The target is chorismate mutase from Geodermatophilaceae: MVDDLVDLDRRIVQALAVLRGARARAAHAPSSEARWREVLAERALDDLLDRRPLCQMRQQARSLAG

The starting minibinder: SEELEEAKEELEEAAEELKELVEEFSEDLEDPEKAEEAREANEELTDLVVDALERYPISAFSNLLDSILSNMAMYNRVKRALAPAEAEAEANQ

Structure prediction before any mutation:
Amino acid sequence: MVDDLVDLDRRIVQALAVLRGARARAAHAPSSEARWREVLAERALDDLLDRRPLCQMRQQARSLAG
Amino acid sequence: SEELEEAKEELEEAAEELKELVEEFSEDLEDPEKAEEAREANEELTDLVVDALERYPISAFSNLLDSILSNMAMYNRVKRALAPAEAEAEANQ
Repeated sequence: MVDDLVDLDRRIVQALAVLRGARARAAHAPSSEARWREVLAERALDDLLDRRPLCQMRQQARSLAG
Repeated sequence: SEELEEAKEELEEAAEELKELVEEFSEDLEDPEKAEEAREANEELTDLVVDALERYPISAFSNLLDSILSNMAMYNRVKRALAPAEAEAEANQ
């Protein structure tokens, strides 16, 4: 996939927006559920960020193959 | 545009602040003031990124976005080192 890093970064930006929304909801209406949703959004973002170095190495390897 | 360059400068400053605070946090994981400063910097950077991308395409920030996301990834790794019991509880769900 030529756009692996671009697609991953789009997903990361989307996850950042979800996290900001979850934080705002937890601040506006605190509850155990709101806090849990915030934690889940943080975990989703973390998973995507952990993938980024691997995608960067793949992109660099493709550039060097030329 | 002047508005895009101002947004980039604000993002650059916030990203550098996060990097410095994460590095300080990593040196003293049990200092709650350093942990809170890093957390606040990460949250501020998140807000700035989301706000910027509501106005401009992701391609407008390409190299800067790489720095931002790398610094956020560093914060998350350091934060996980502080709370292994919390990470284990979340992994069970």

Every structure and binding outcome described here is a computational prediction, not a measurement.

What does the replacement V50I do, given that V50, on the binder's second helix, rests against target L16, A17 and R20?

Result: The variant is predicted to bind worse. Isoleucine keeps the same neighbours, but binder E43 leaves target R23 and the like-charged binder K79 comes near it. The extra methyl group may shift how the helices sit.

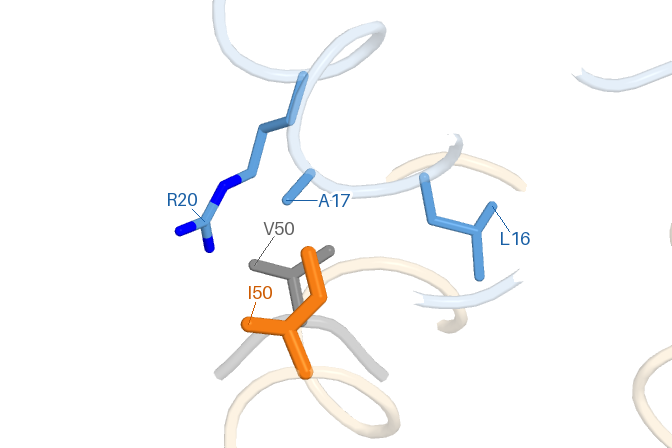
V50I beside target L16, A17 and R20, with the old side chain gray, the new one orange and target residues blue. Throughout, dashed lines are the polar contacts of just the one model drawn; the text counts only contacts that most of the models share.

And V49L, one position earlier, where the valine leans on target L16?

Result: Predicted binding is about the same, and the starting design stays. Leucine only grazes target L16, so its added length seems to go unused.

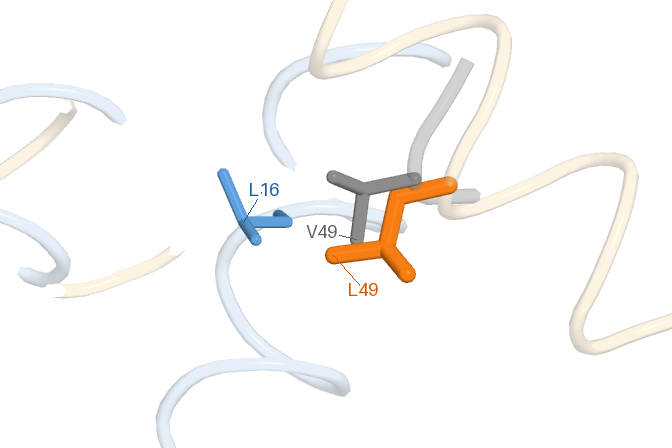
V49L beside target L16.

On the third helix, binder L69 lies against target I12, L49 and R52. What happens with L69F?

Result: This replacement is expected to help, and the variant becomes the parent sequence. Phenylalanine keeps those contacts and also reaches target D9. Its broad ring probably fills the space between the target's hydrophobic residues and the carbon stems of its charged ones more completely.

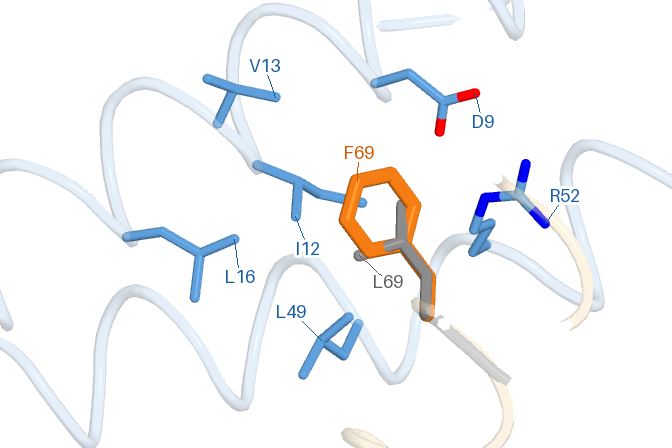
L69F among target D9, I12, V13, L16, L49 and R52.

Binder D47, on the second helix, now just brushes target R20. Does removing its charge with D47N matter?

Result: The model sees little difference, and D47 stays. Asparagine settles against target R20, which suggests that the negative charge here contributes little.

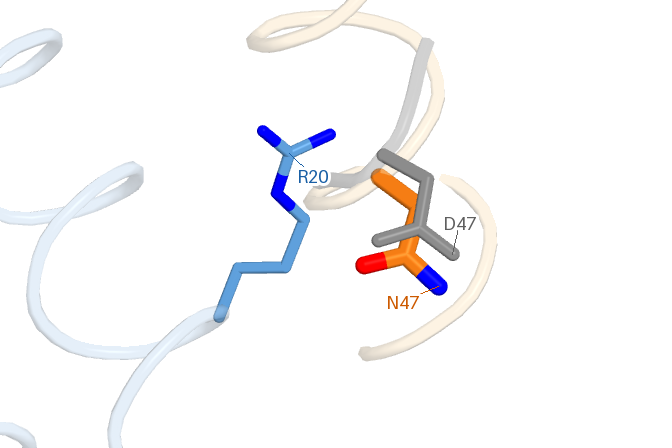
D47N beside target R20.

What about F69V, which puts a small branched side chain where the ring meets target D9, I12, L49 and R52?

Result: The variant is predicted to bind far worse. Valine reaches only target I12 and R52, and binder R80 loses a salt bridge with target D46. The short side chain probably leaves a gap.

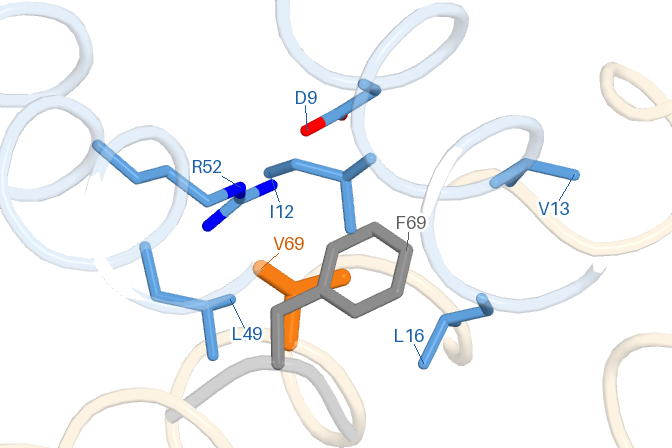
F69V among target D9, I12, V13, L16, L49 and R52.

Binder D66, on the third helix, forms a salt bridge with target R52 and a hydrogen bond with target Q56. How does D66N fare?

Result: Expected binding hardly moves, so the replacement is not adopted here. Asparagine hydrogen-bonds to both partners, apparently making up for the charge pair.

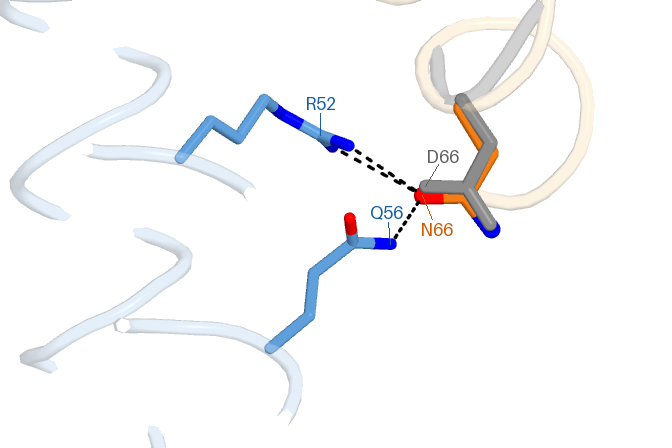
D66N beside target R52 and Q56.

Does S26A register, at a first-helix position with no lasting contact with the target?

Result: It is predicted to be neutral and is not kept. Alanine generally suits helices, but it engages the target no more than serine does.

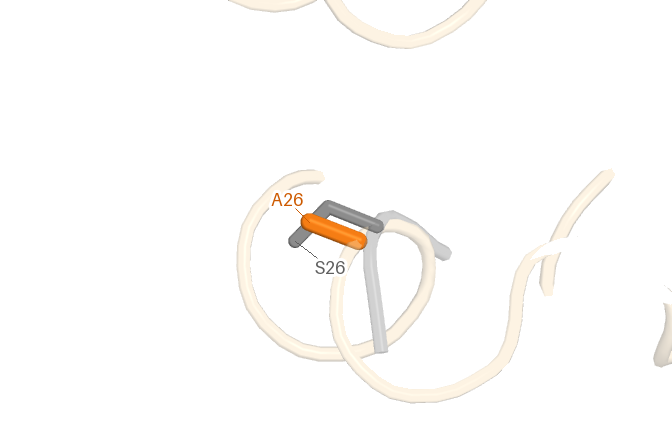
S26A, with no target residue near enough to draw.

Binder Y56, in a loop, also lacks a consistent partner on the target. What comes of removing its hydroxyl with Y56F?

Result: Modelled binding stays level, and tyrosine remains. Phenylalanine finds no regular partner either, so the hydroxyl appears unimportant to the interface.

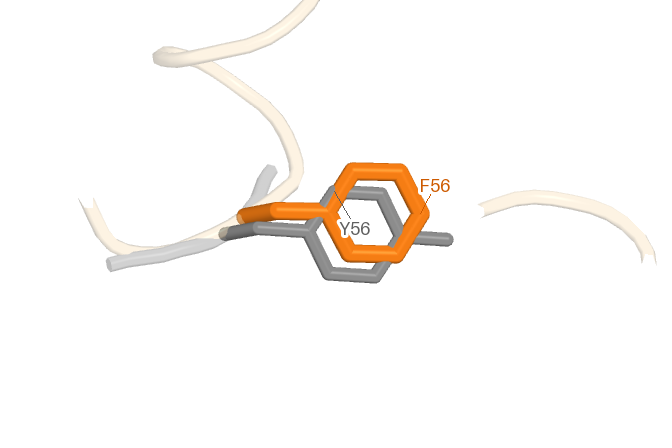
Y56F, with no target residue near enough to draw.

What if L53M, D66N and P84E come together? Binder L53, on the second helix, touches target V13, binder D66 pairs with target R52 and Q56, and binder P84, on the third helix, has no stable contact.

Result: This variant is more likely to bind, by the model, and all three replacements enter the parent sequence. M53 still touches target V13, N66 hydrogen-bonds to the same pair, and E84 gains no partner. These contacts do not explain the gain. Flexible methionine might fit better, or removing proline might steady the helix, but neither is tested alone.

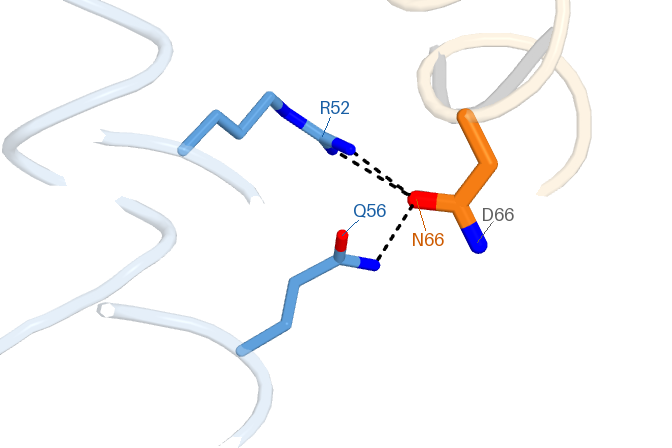
D66N beside target R52 and Q56.

With binder N66 hydrogen-bonded to target R52 and Q56, what does shortening it through N66S do?

Result: The prediction is essentially unchanged, and N66 stays. Serine bonds to both residues, so a small polar group seems sufficient.

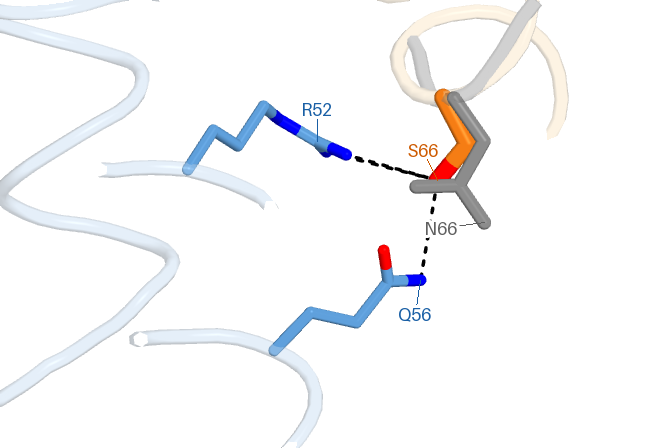
N66S beside target R52 and Q56.

How about D47W, L65Y and N76D together? Binder D47 skims target R20, while on the third helix L65 rests on target D9 and N76 both touches and hydrogen-bonds to target D46.

Result: The combination is expected to hurt greatly, and the model cannot place the binder reliably. D76 may repel target D46, and the two aromatic rings may crowd the interface, but their effects cannot be separated.

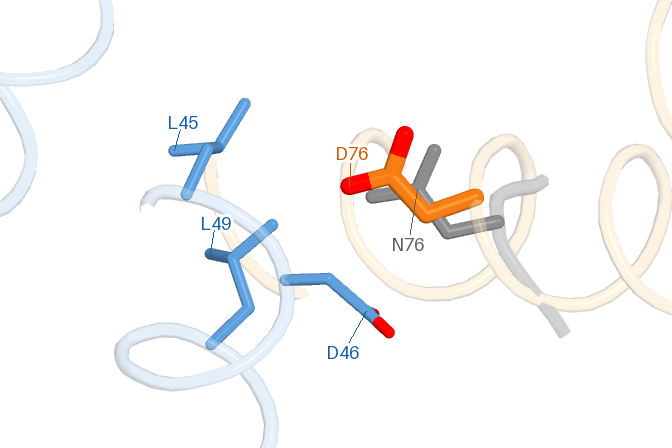
N76D beside target L45, D46 and L49.

What does D47S do on its own, at that glancing contact with target R20?

Result: It is expected neither to help nor to hurt, and is set aside. Serine stays at the fringe of target R20, while binder N42 and E43 pick up contacts with target R23 to no evident benefit.

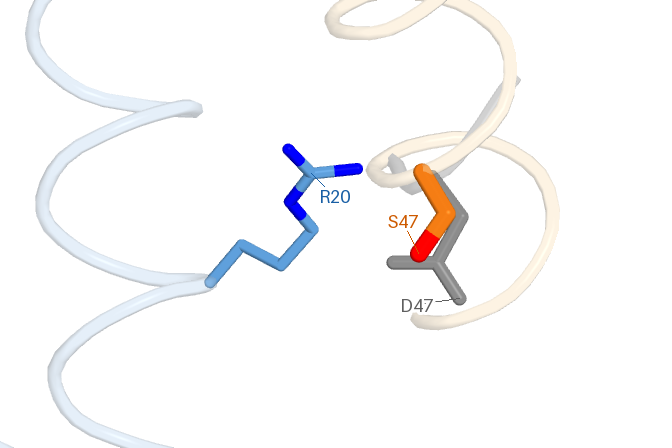
D47S beside target R20.

What follows from V50Q, F69R and N76H? In the parent sequence, V50 meets target L16, A17 and R20, F69 meets target D9, I12, L49 and R52, and N76 bonds to target D46.

Result: By the model, this variant is far less likely to bind, and its position on the target is uncertain. Plausibly, polar side chains suit the two hydrophobic sites poorly, especially arginine near target R52, though no single replacement can be blamed.

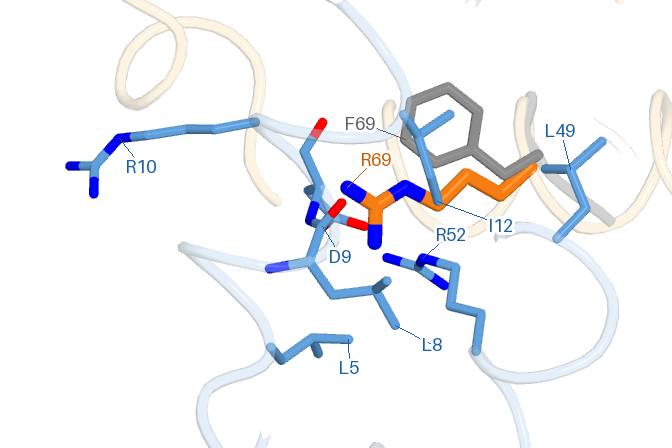
F69R laid onto the parent's pose, with target L5, L8, D9, R10, I12, L49 and R52.

How does an aromatic ring fare in V50Y, where valine sits against target L16, A17 and R20?

Result: Predicted binding is far worse. Tyrosine keeps target A17 and R20 but loses L16. Binder D51 and E54 both lose their salt bridges with target R20, although binder D47 gains one. The ring is probably too large and disturbs the arrangement around the arginine.

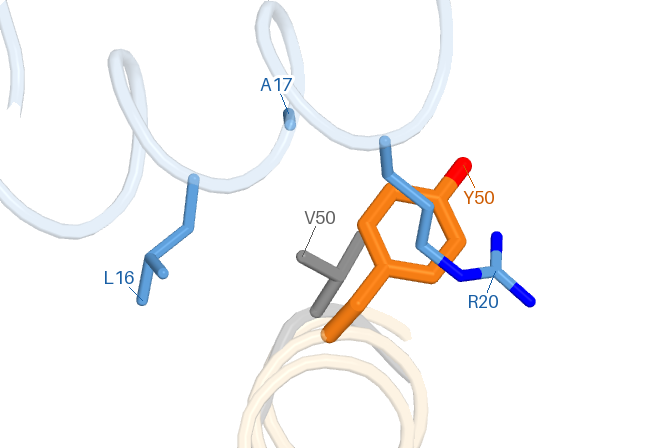
V50Y beside target L16, A17 and R20.

What of I58Y, N66D and M72D, all on the third helix? Binder I58 lies against target D9 and R10, binder N66 bonds to target R52 and Q56, and binder M72 touches target L16.

Result: The set is expected to hurt badly, and no dependable complex emerges. Since aspartate and asparagine perform alike at 66 in an earlier variant, suspicion falls on a charge placed against target L16 or on tyrosine's bulk.

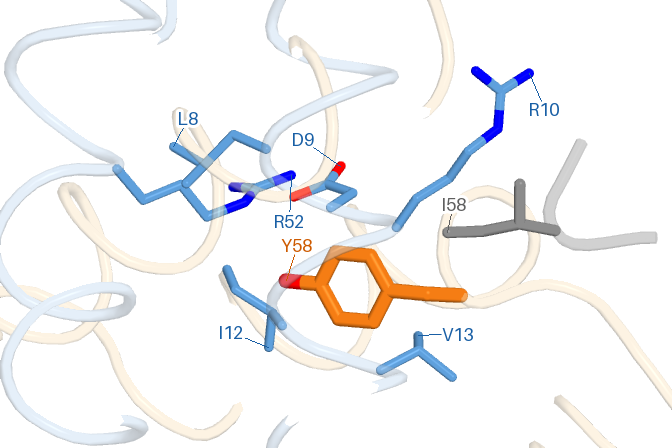
I58Y laid onto the parent's pose, with target L8, D9, R10, I12, V13 and R52.

And if D47Y, V49A and I58V are combined? The aspartate grazes target R20, the valine rests on target L16, and the isoleucine meets target D9 and R10.

Result: The variant is less likely to bind, by the model. Y47 lies against target R20, which loses its salt bridge with binder D51. A49 scarcely reaches target L16, and V58 switches to target V13. Thinner hydrophobic packing and the lost charge pair may both contribute.

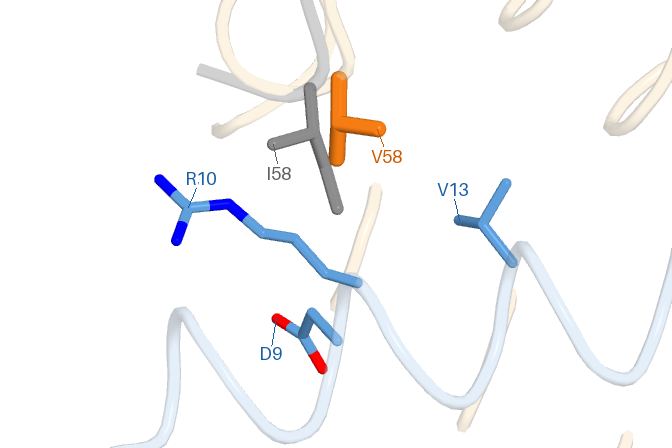
I58V beside target D9, R10 and V13.

Binder E54, on the second helix, forms a salt bridge with target R20. What is the effect of E54N?

Result: The variant is predicted to bind about as well, and E54 stays. Asparagine hardly reaches target R20, so this bridge looks dispensable, perhaps because binder D51 still pairs with the arginine.

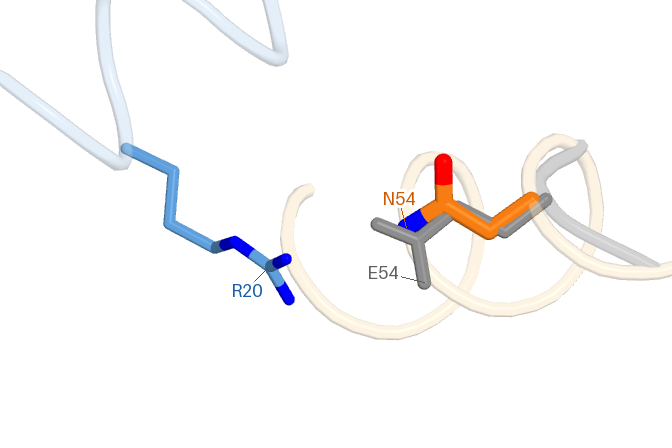
E54N beside target R20.

What does F69L do in the present parent sequence, where the ring contacts target D9, I12, L49 and R52?

Result: Restoring leucine is expected to hurt. It keeps target D9, I12 and R52 but loses L49. Binder M72 now touches target L49 and binder S70 bonds to target R52, yet these additions apparently cannot make up for the ring's packing.

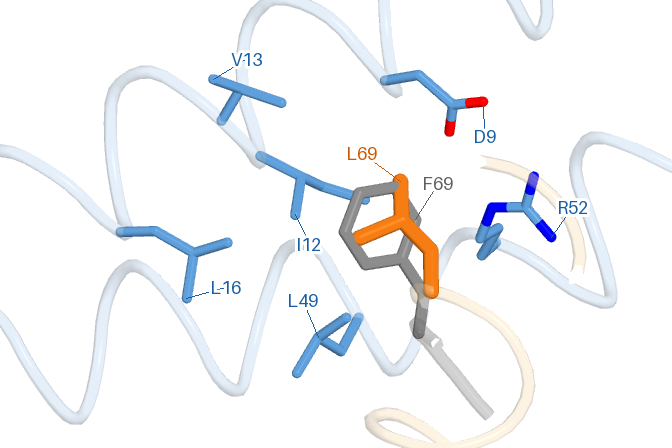
F69L among target D9, I12, V13, L16, L49 and R52.

How do D47E, F69R and R80H fare together? Binder D47 brushes target R20, binder F69 sits among target D9, I12, L49 and R52, and binder R80, on the third helix, forms salt bridges with target D46 and D50.

Result: The variant is predicted to bind far worse, with no trustworthy placement on the target. Likely causes, not separable here, are a positive charge in the ring's hydrophobic site and a short, mostly neutral histidine facing two target aspartates.

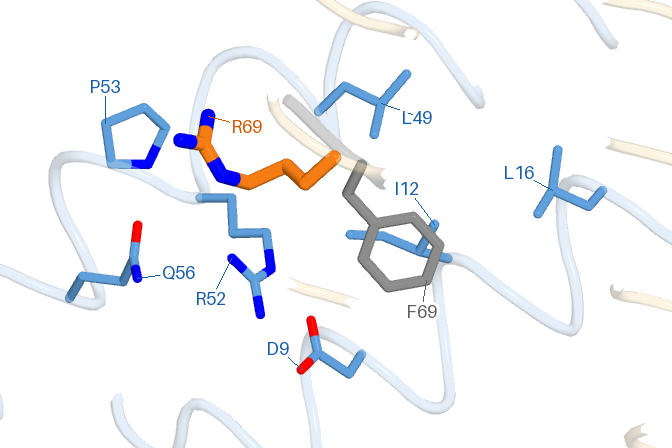
F69R laid onto the parent's pose, with target D9, I12, L16, L49, R52, P53 and Q56.

The best design overall carries L53M, D66N, L69F and P84E. It is predicted to bind far better than the starting design, and its interface is modelled with confidence.

Its sequence: SEELEEAKEELEEAAEELKELVEEFSEDLEDPEKAEEAREANEELTDLVVDAMERYPISAFSNLLNSIFSNMAMYNRVKRALAEAEAEAEANQ

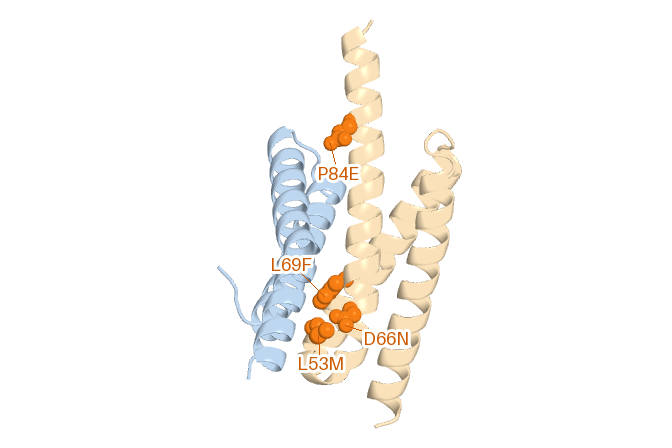
The final complex, with the target pale blue, the binder pale orange and the side chains that differ from the start as orange spheres.

What, then, does this target want from a binder? The predictions favor a closely fitted hydrophobic face on the second and third helices. Binder position 69 does best with phenylalanine against target I12 and L49, ahead of leucine and far ahead of valine. Binder position 50 prefers compact valine to the larger isoleucine or tyrosine. Around them, binder T46, V49 and M72 cover target L16, binder M53 meets target V13, and binder I58 and L65 lie along target D9, though their individual importance is less certain.

Polar contacts border this face. The favored design pairs acidic D51 with target R20, a small polar residue at 66 with target R52 and Q56, N76 with target D46, and basic R80 with target D46 and D50. Binder positions 47 and 54 tolerate the small neutral replacements tried. The predictions argue against enlarging 50 or shrinking 69 and, on the evidence of combined replacements only, against putting charge at 69 or 72 or an acid opposite target D46.